Side-chain changes in a nanobody against a DJ-1/PfpI family protein

The target is a DJ-1/PfpI family protein from Actinomycetes, possibly a single domain of it. Its sequence is: MNVAIPLYPRFTALDAVGPYTVLAFAPGVTVTFVAGQAGPVADDHGTLTINATAAYADLPAPDVIVVPGGSGTFDALSDEALVTWIRQAHEHTRWTTSVCSGSLLLGAAGLLEGLPATSHWGCWTCSRPTGPSR

The binder is a nanobody, numbered sequentially along its chain, and it starts as: QVQLQESGGGLVQAGGSLRLSCAASGSITSDNIMGWYRQAPGKQRELVAAINDDDRTTYANSVKGRFTISRDNAANTVYLQMNSLKPEDTAVYYCNVYLETGGGGFRVYWGQGTQVTVSS

Backbone model:
Amino acid sequence: MNVAIPLYPRFTALDAVGPYTVLAFAPGVTVTFVAGQAGPVADDHGTLTINATAAYADLPAPDVIVVPGGSGTFDALSDEALVTWIRQAHEHTRWTTSVCSGSLLLGAAGLLEGLPATSHWGCWTCSRPTGPSR
Amino acid sequence: QVQLQESGGGLVQAGGSLRLSCAASGSITSDNIMGWYRQAPGKQRELVAAINDDDRTTYANSVKGRFTISRDNAANTVYLQMNSLKPEDTAVYYCNVYLETGGGGFRVYWGQGTQVTVSS
């Protein structure tokens, strides 16, 4: 089971590390940090970085997405690569989830139409049987 | 509950301008984000512009320099000034508001949309 956690400038470190810590030790689970390009991404204070080991194109169909929040979430609303990746990858996920303000990015991807948004790192927008919108 | 009403759409020739308005009614929390999205036929809904309660703005790359988002906090109204319009700007334009709620939840409210058509 592949879990993708997208990182973007000024994400909240706990929103990424919390889900990573819970999931990474589960049997059969692989957690990958992804970004617009592979490399270090700084948290909302700039003092901590997490290395994204993959770009969005390297992981087009994860089983689970966990979108962190942060002080950078507002600016990330216009990050077309991130929003497009969330939207397209969601067609293949079992679960598409967010933490805190990360739900704004799910909203920007169009995933919350007719659904309540959540700031909890629980699971809310999941595997509707992937009925492709034609 | 929040209700959103868009206005100002219509038909305009390329190079022209339109100003969209979206009035929000109901309970609006102080930490909110208002935005404009658009959806062209056969395409996904996409962000055009957003503005937070500190008047910080963000824009899609395709509209930077041509569109300006602004808000009137006293009227709970968001505006989109669209200049130098192109046929590819033709879409239904939706406003939204993103509100923090007590208990750590968020709510997203959408308007019903207003059609913008740019003729060549």

The site on the target is largely helical. One part presents hydrophobic F74 and L77 beside acidic D75 and polar S78. Another runs from S101 through L104 to A108, bordered by loops carrying C100, L112, C123 and C126. All structures and binding effects described here are computed, not measured. Each variant is made from the best design so far, called the working design, and compared with it.

The first variant makes the change F106Y in CDR3, where the phenylalanine rests against target S101. Computed binding goes up, and this becomes the working design. The tyrosine keeps that contact, reaches target L104 and forms a backbone hydrogen bond to target S103. The pose also shifts, bringing binder W110 against target E113 and binder E46 near the like-charged target E80, so the gain may reflect better seating as much as the added hydroxyl.

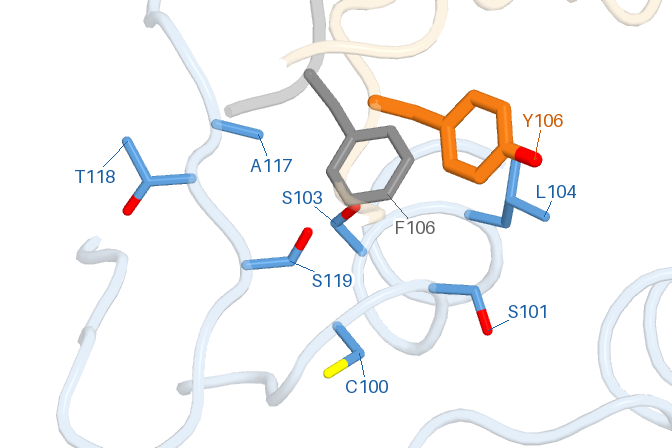
F106Y, with the old side chain in gray, the new one in orange and target residues including S101, S103 and L104 in blue. Only one of the repeated predictions is pictured each time, with dashes for its possible hydrogen bonds; the discussion ignores those that don't recur across predictions.

Next come G103A, G105L and Y106D in CDR3. Binder G103 grazes target S119, G105 makes a backbone hydrogen bond to it, and Y106 lies on target S101 and L104. The variant scores below the working design. A103 has no stable contact, L105 loses the hydrogen bond, and D106 only skims the surface. Trading a ring for a short acid beside a leucine is a plausible cause, though the glycine changes may contribute.

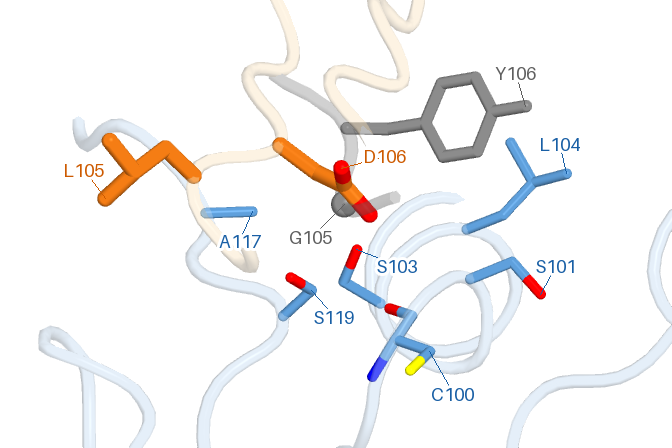
Y106D and G105L near target S101, S103, L104 and S119.

Another variant combines A50L, G104N and Y106S. In CDR2, A50 sits against target F74, while in CDR3 the G104 backbone hydrogen-bonds to target S101 and S119, and Y106 covers target S101 and L104. Computed binding falls sharply, and the nanobody can no longer be placed reliably. Crowding at position 50, a less flexible loop and the missing ring are all possible reasons.

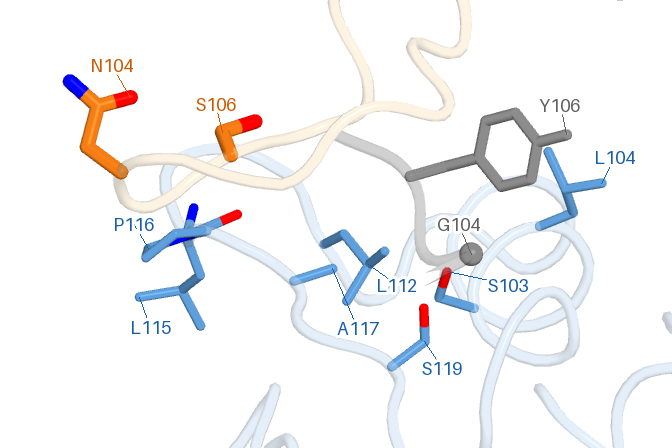
Y106S and G104N, overlaid on the working design's pose, near target S103, L104 and S119.

The same two CDR3 positions change in G104T and Y106N, now joined by R56I. Binder R56, in CDR2, lies against target F74 and forms a salt bridge with target D75. The set is predicted to be very harmful, with no trustworthy pose to inspect. Isoleucine cannot pair with an acid and asparagine offers little packing surface, so both parts of the interface may suffer.

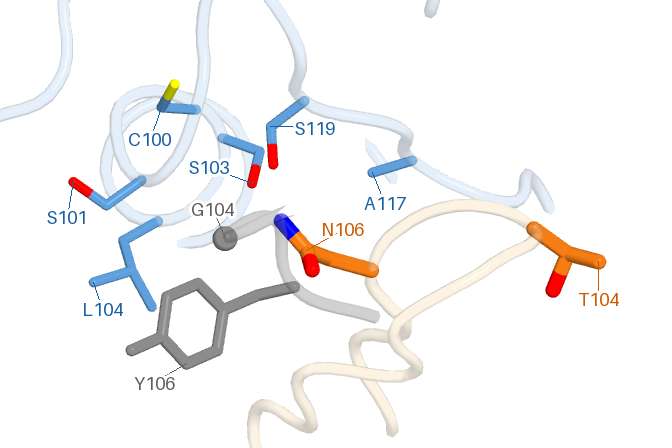
Y106N and G104T, overlaid on the working design's pose, near target S101, L104 and S119.

T57A and T58V in CDR2 follow, together with G102E in CDR3. T57 brushes target F74, T58 contacts that ring and hydrogen-bonds to target S78, and G102 has no regular partner. The modelled interface improves, and all three changes join the working design. V58 packs against both F74 and S78, A57 still only brushes F74, and E102 finds no partner. Binder R56 also no longer sits close to the positive target R10. Valine, similar to threonine in size but nonpolar, may suit the ring better, although its effect is not isolated.

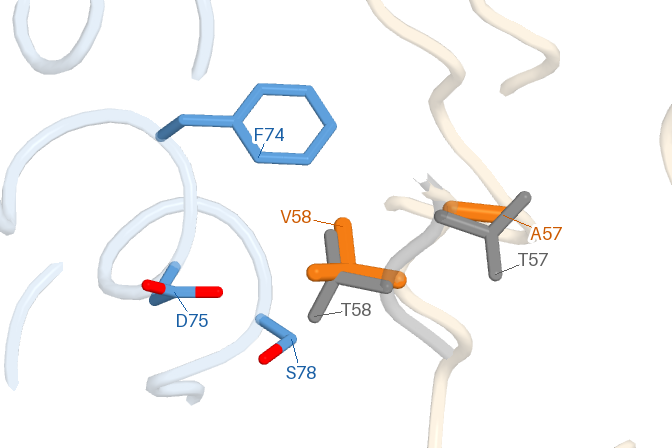
T58V and T57A beside target F74, D75 and S78.

The next variant carries N52E in CDR2 with G105D and V108A in CDR3. N52 leans on target F74, G105 now lightly touches target C100 and S103, and V108 meets target L112. Together the changes are predicted to be harmless but no help, and they are not kept. E52 and D105 make much the same contacts as before, A108 loses L112, and binder R56 is again near target R10. These positions seem tolerant, unless gains and losses cancel.

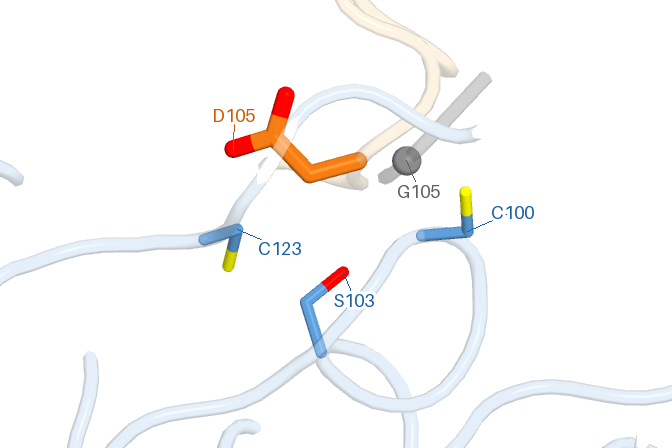
G105D near target C100, S103 and C123.

I33A, N52W and R56V alter three binder residues that all touch target F74. I33, in CDR1, also reaches target L104, and R56 pairs with target D75. This variant comes out far behind in the prediction and yields no dependable pose. It shortens a hydrophobic link between the two parts of the site, adds a bulky ring and removes a charge, any of which could be responsible.

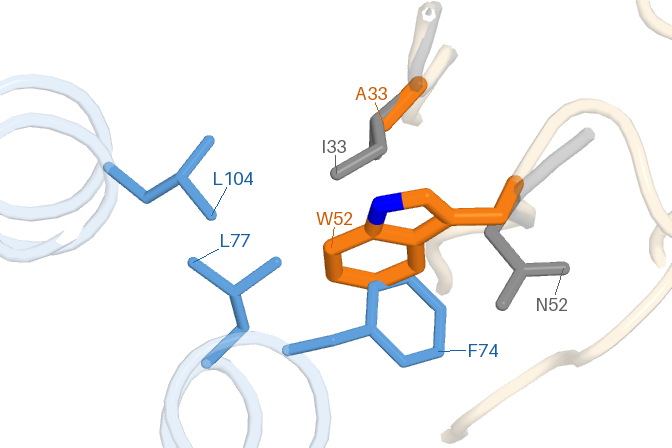
N52W and I33A, overlaid on the working design's pose, near target F74, L77 and L104.

R56F alone then replaces the arginine that contacts target F74 and D75. Computed binding goes down steeply. The phenylalanine makes no salt bridge and hardly reaches F74, and farther away binder Y98 loses its contacts with target G107 and A108. As a single change, this shows that position 56 matters in the model. Arginine probably fits because its long chain can lie against a ring while its charged tip meets an acid.

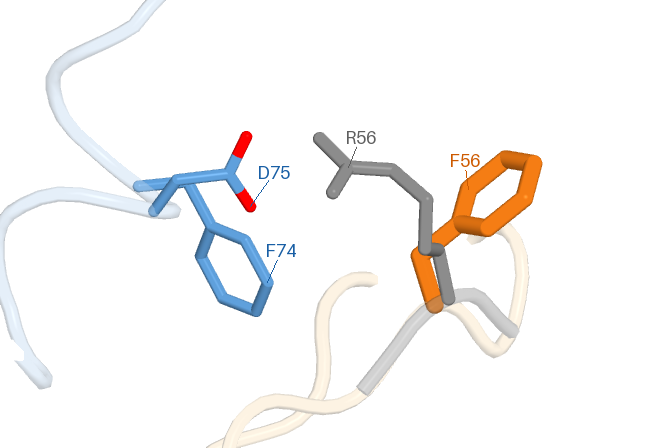
R56F beside target F74 and D75.

Y98M changes a CDR3 tyrosine that rests on target L104 and G107 and hydrogen-bonds to the backbone of target A108. The variant scores level with the working design, which stays as it is. Methionine preserves the packing without the hydrogen bond, suggesting that nonpolar contact is the main job here.

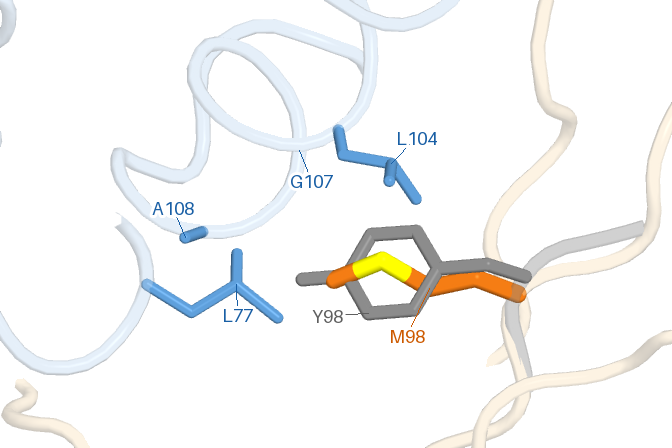
Y98M among target L77, L104, G107 and A108.

Y98F changes the same tyrosine, this time with G103S and G105D. Binder G103 has no lasting contact, and G105 grazes target C100 and S103. The combination is predicted to be helpful and becomes the working design. F98 stays on target L104 and G107, the new serine just reaches target C126, and D105 settles against target C123. A fully nonpolar ring may suit this patch, and fewer glycines may steady the loop, but no one change can take the credit.

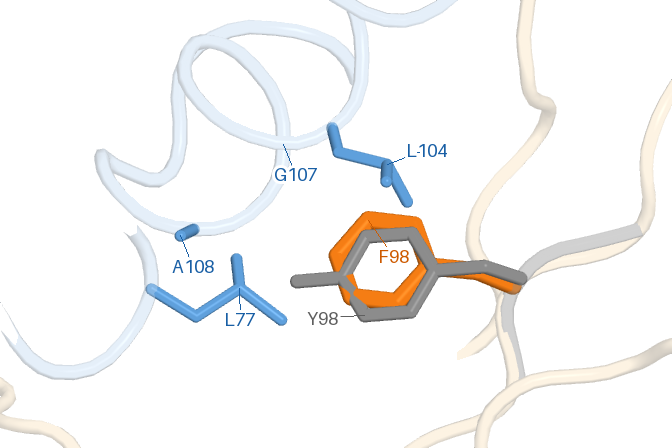
Y98F among target L77, L104, G107 and A108.

Y59N, S103E and Y106N come next. Y59 in CDR2 brushes target S78, binder S103 brushes target C126, and Y106 still lies on target S101 and L104. The modelled interface deteriorates. N59 remains marginal and E103 has no stable contact. N106 touches and hydrogen-bonds to target S103 but gives up the ring's packing, while binder V58 loses target S78 and binder F98 loses target G107. The polar contact probably fails to repay the lost packing.

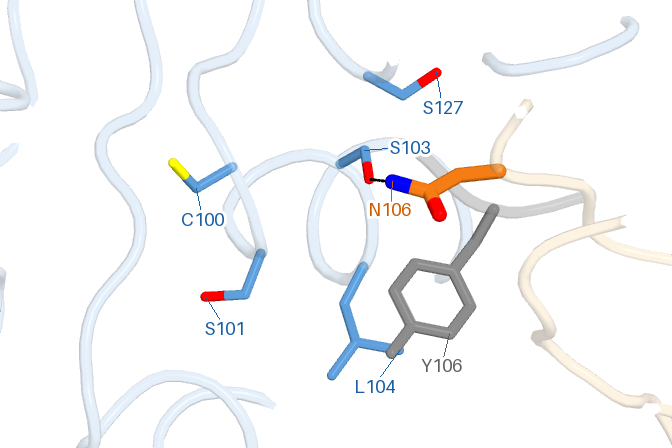
Y106N near target S101, S103 and L104.

In F98M, D105P and V108A, the changes all fall in CDR3. F98 contacts target L104 and G107, D105 target C123, and V108 target L112. This variant comes out behind in the prediction. M98 retains its packing, but P105 only skims target C100 and S103, and A108 loses contact. M98 and A108 each appear in an earlier neutral variant, so the rigid proline is a suspect, although small losses may also add up.

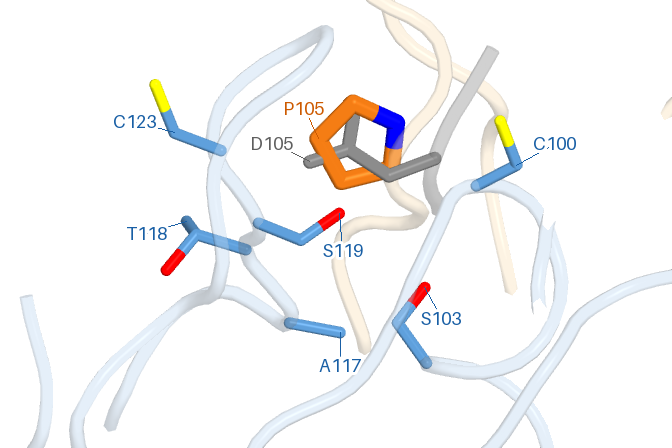
D105P near target C100, S103 and C123.

A50Q, V58Y and Y106K span both parts of the site. A50 and V58 sit against target F74, V58 also meets target S78, and Y106 covers target S101 and L104. The result scores far below the working design, and its pose is uncertain. Larger side chains may not fit around F74, and lysine would put a charge where a ring meets a leucine.

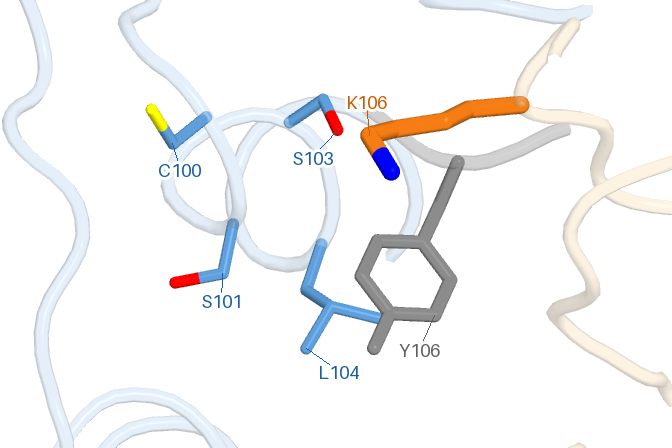
Y106K, overlaid on the working design's pose, near target S101, S103 and L104.

I51M changes a CDR2 residue in only glancing contact with target F74. Computed binding is about the same, and the change is not carried forward. Methionine is just as peripheral, which may explain the indifference, even though binder A50 loses its packing against F74.

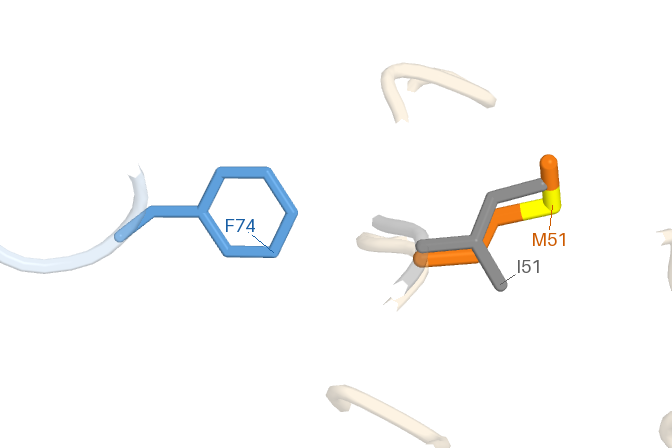
I51M beside target F74.

D105S replaces the CDR3 aspartate that rests against target C123. It is predicted to be harmless, with no gain, so the working design keeps D105. Serine only grazes target C100 and S103, which suggests that neither the charge nor the C123 contact is essential.

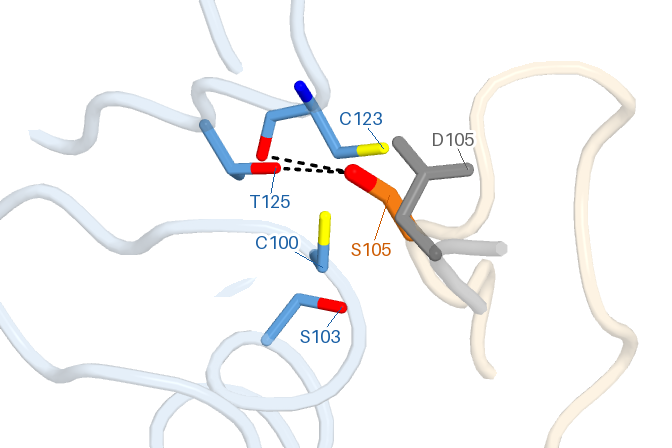
D105S near target C100, S103 and C123.

I51N, N52Y and R56N all lie in CDR2. I51 brushes target F74, N52 and R56 press against it, and R56 pairs with target D75. The modelled interface deteriorates badly. N51 and Y52 keep their predecessors' contacts, whereas N56 loses the salt bridge and scarcely meets F74. Given the R56F result, losing the arginine is the likeliest cause.

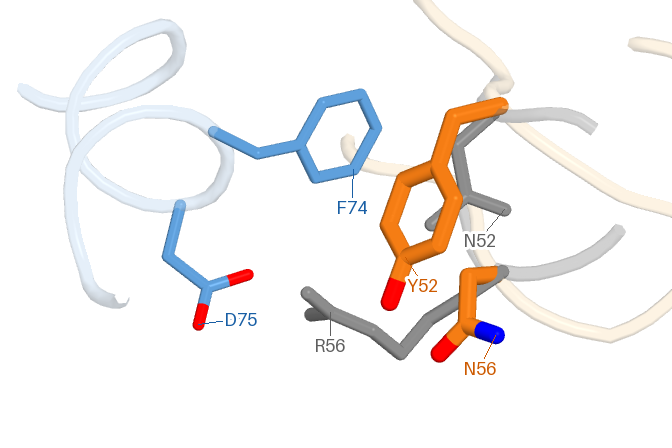
R56N and N52Y beside target F74 and D75.

Y59V, S103R and G104R replace residues with light contacts: Y59 with target S78, binder S103 with target C126, and G104 with target C100, S101 and C126. Computed binding goes down a long way. V59 and R103 find no steady partner, and R104 only skims target C100, S119 and H120. The pose shifts, and binder Y106 loses its backbone hydrogen bond to target S103. The loop may need a glycine at 104 to sit properly, though that position never changes alone.

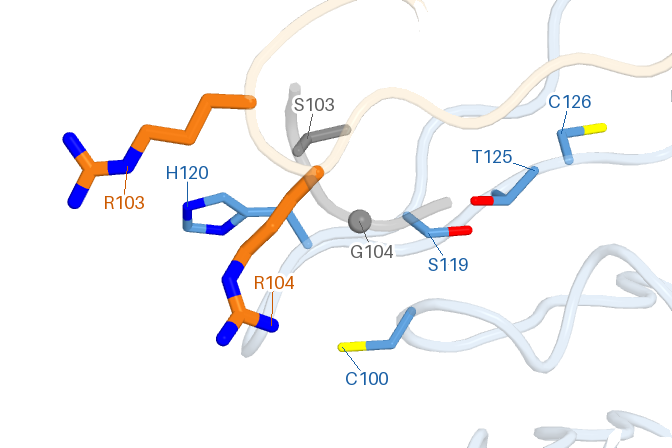
G104R and S103R near target C100, S119, H120 and C126.

The best design overall carries T57A, T58V, Y98F, G102E, G103S, G105D and F106Y. It comes out far ahead of the start in the prediction, with a confidently modelled interface. Its sequence is: QVQLQESGGGLVQAGGSLRLSCAASGSITSDNIMGWYRQAPGKQRELVAAINDDDRAVYANSVKGRFTISRDNAANTVYLQMNSLKPEDTAVYYCNVFLETESGDYRVYWGQGTQVTVSS

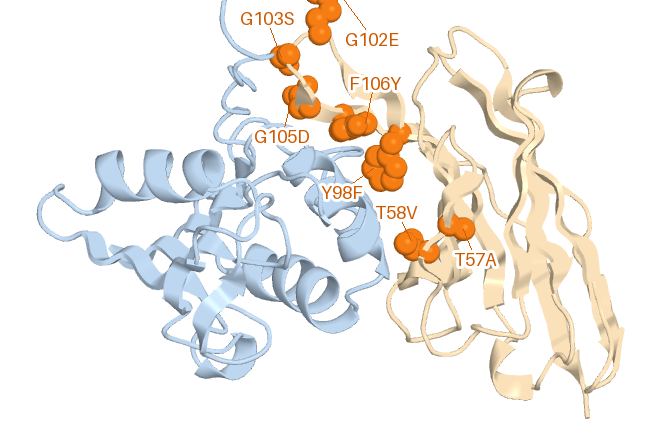
The whole final complex, with the target in pale blue, the binder in pale orange and the changed side chains as orange spheres.

Against this target, the predictions favor a binder that surrounds target F74 and L104 and supplies a positive partner for target D75. The clearest single-change evidence supports arginine at binder position 56 and tyrosine at 106. Around F74, the favored design uses the modestly sized I33, A50, N52 and V58. Position 98 suits a large, mostly nonpolar side chain and appears not to need a hydroxyl. Framework residues Y37, Q44, R45 and L47 extend the modelled interface to target A108, R87, L77 and S78, but are untested.

The predictions leave some freedom at binder positions 51 and 105, where methionine and serine respectively are tolerated. They argue most directly against replacing R56. With less certainty, because the changes come in groups, they also disfavor small polar or charged residues at 106, larger residues in place of G104, and added bulk at 50 and 58.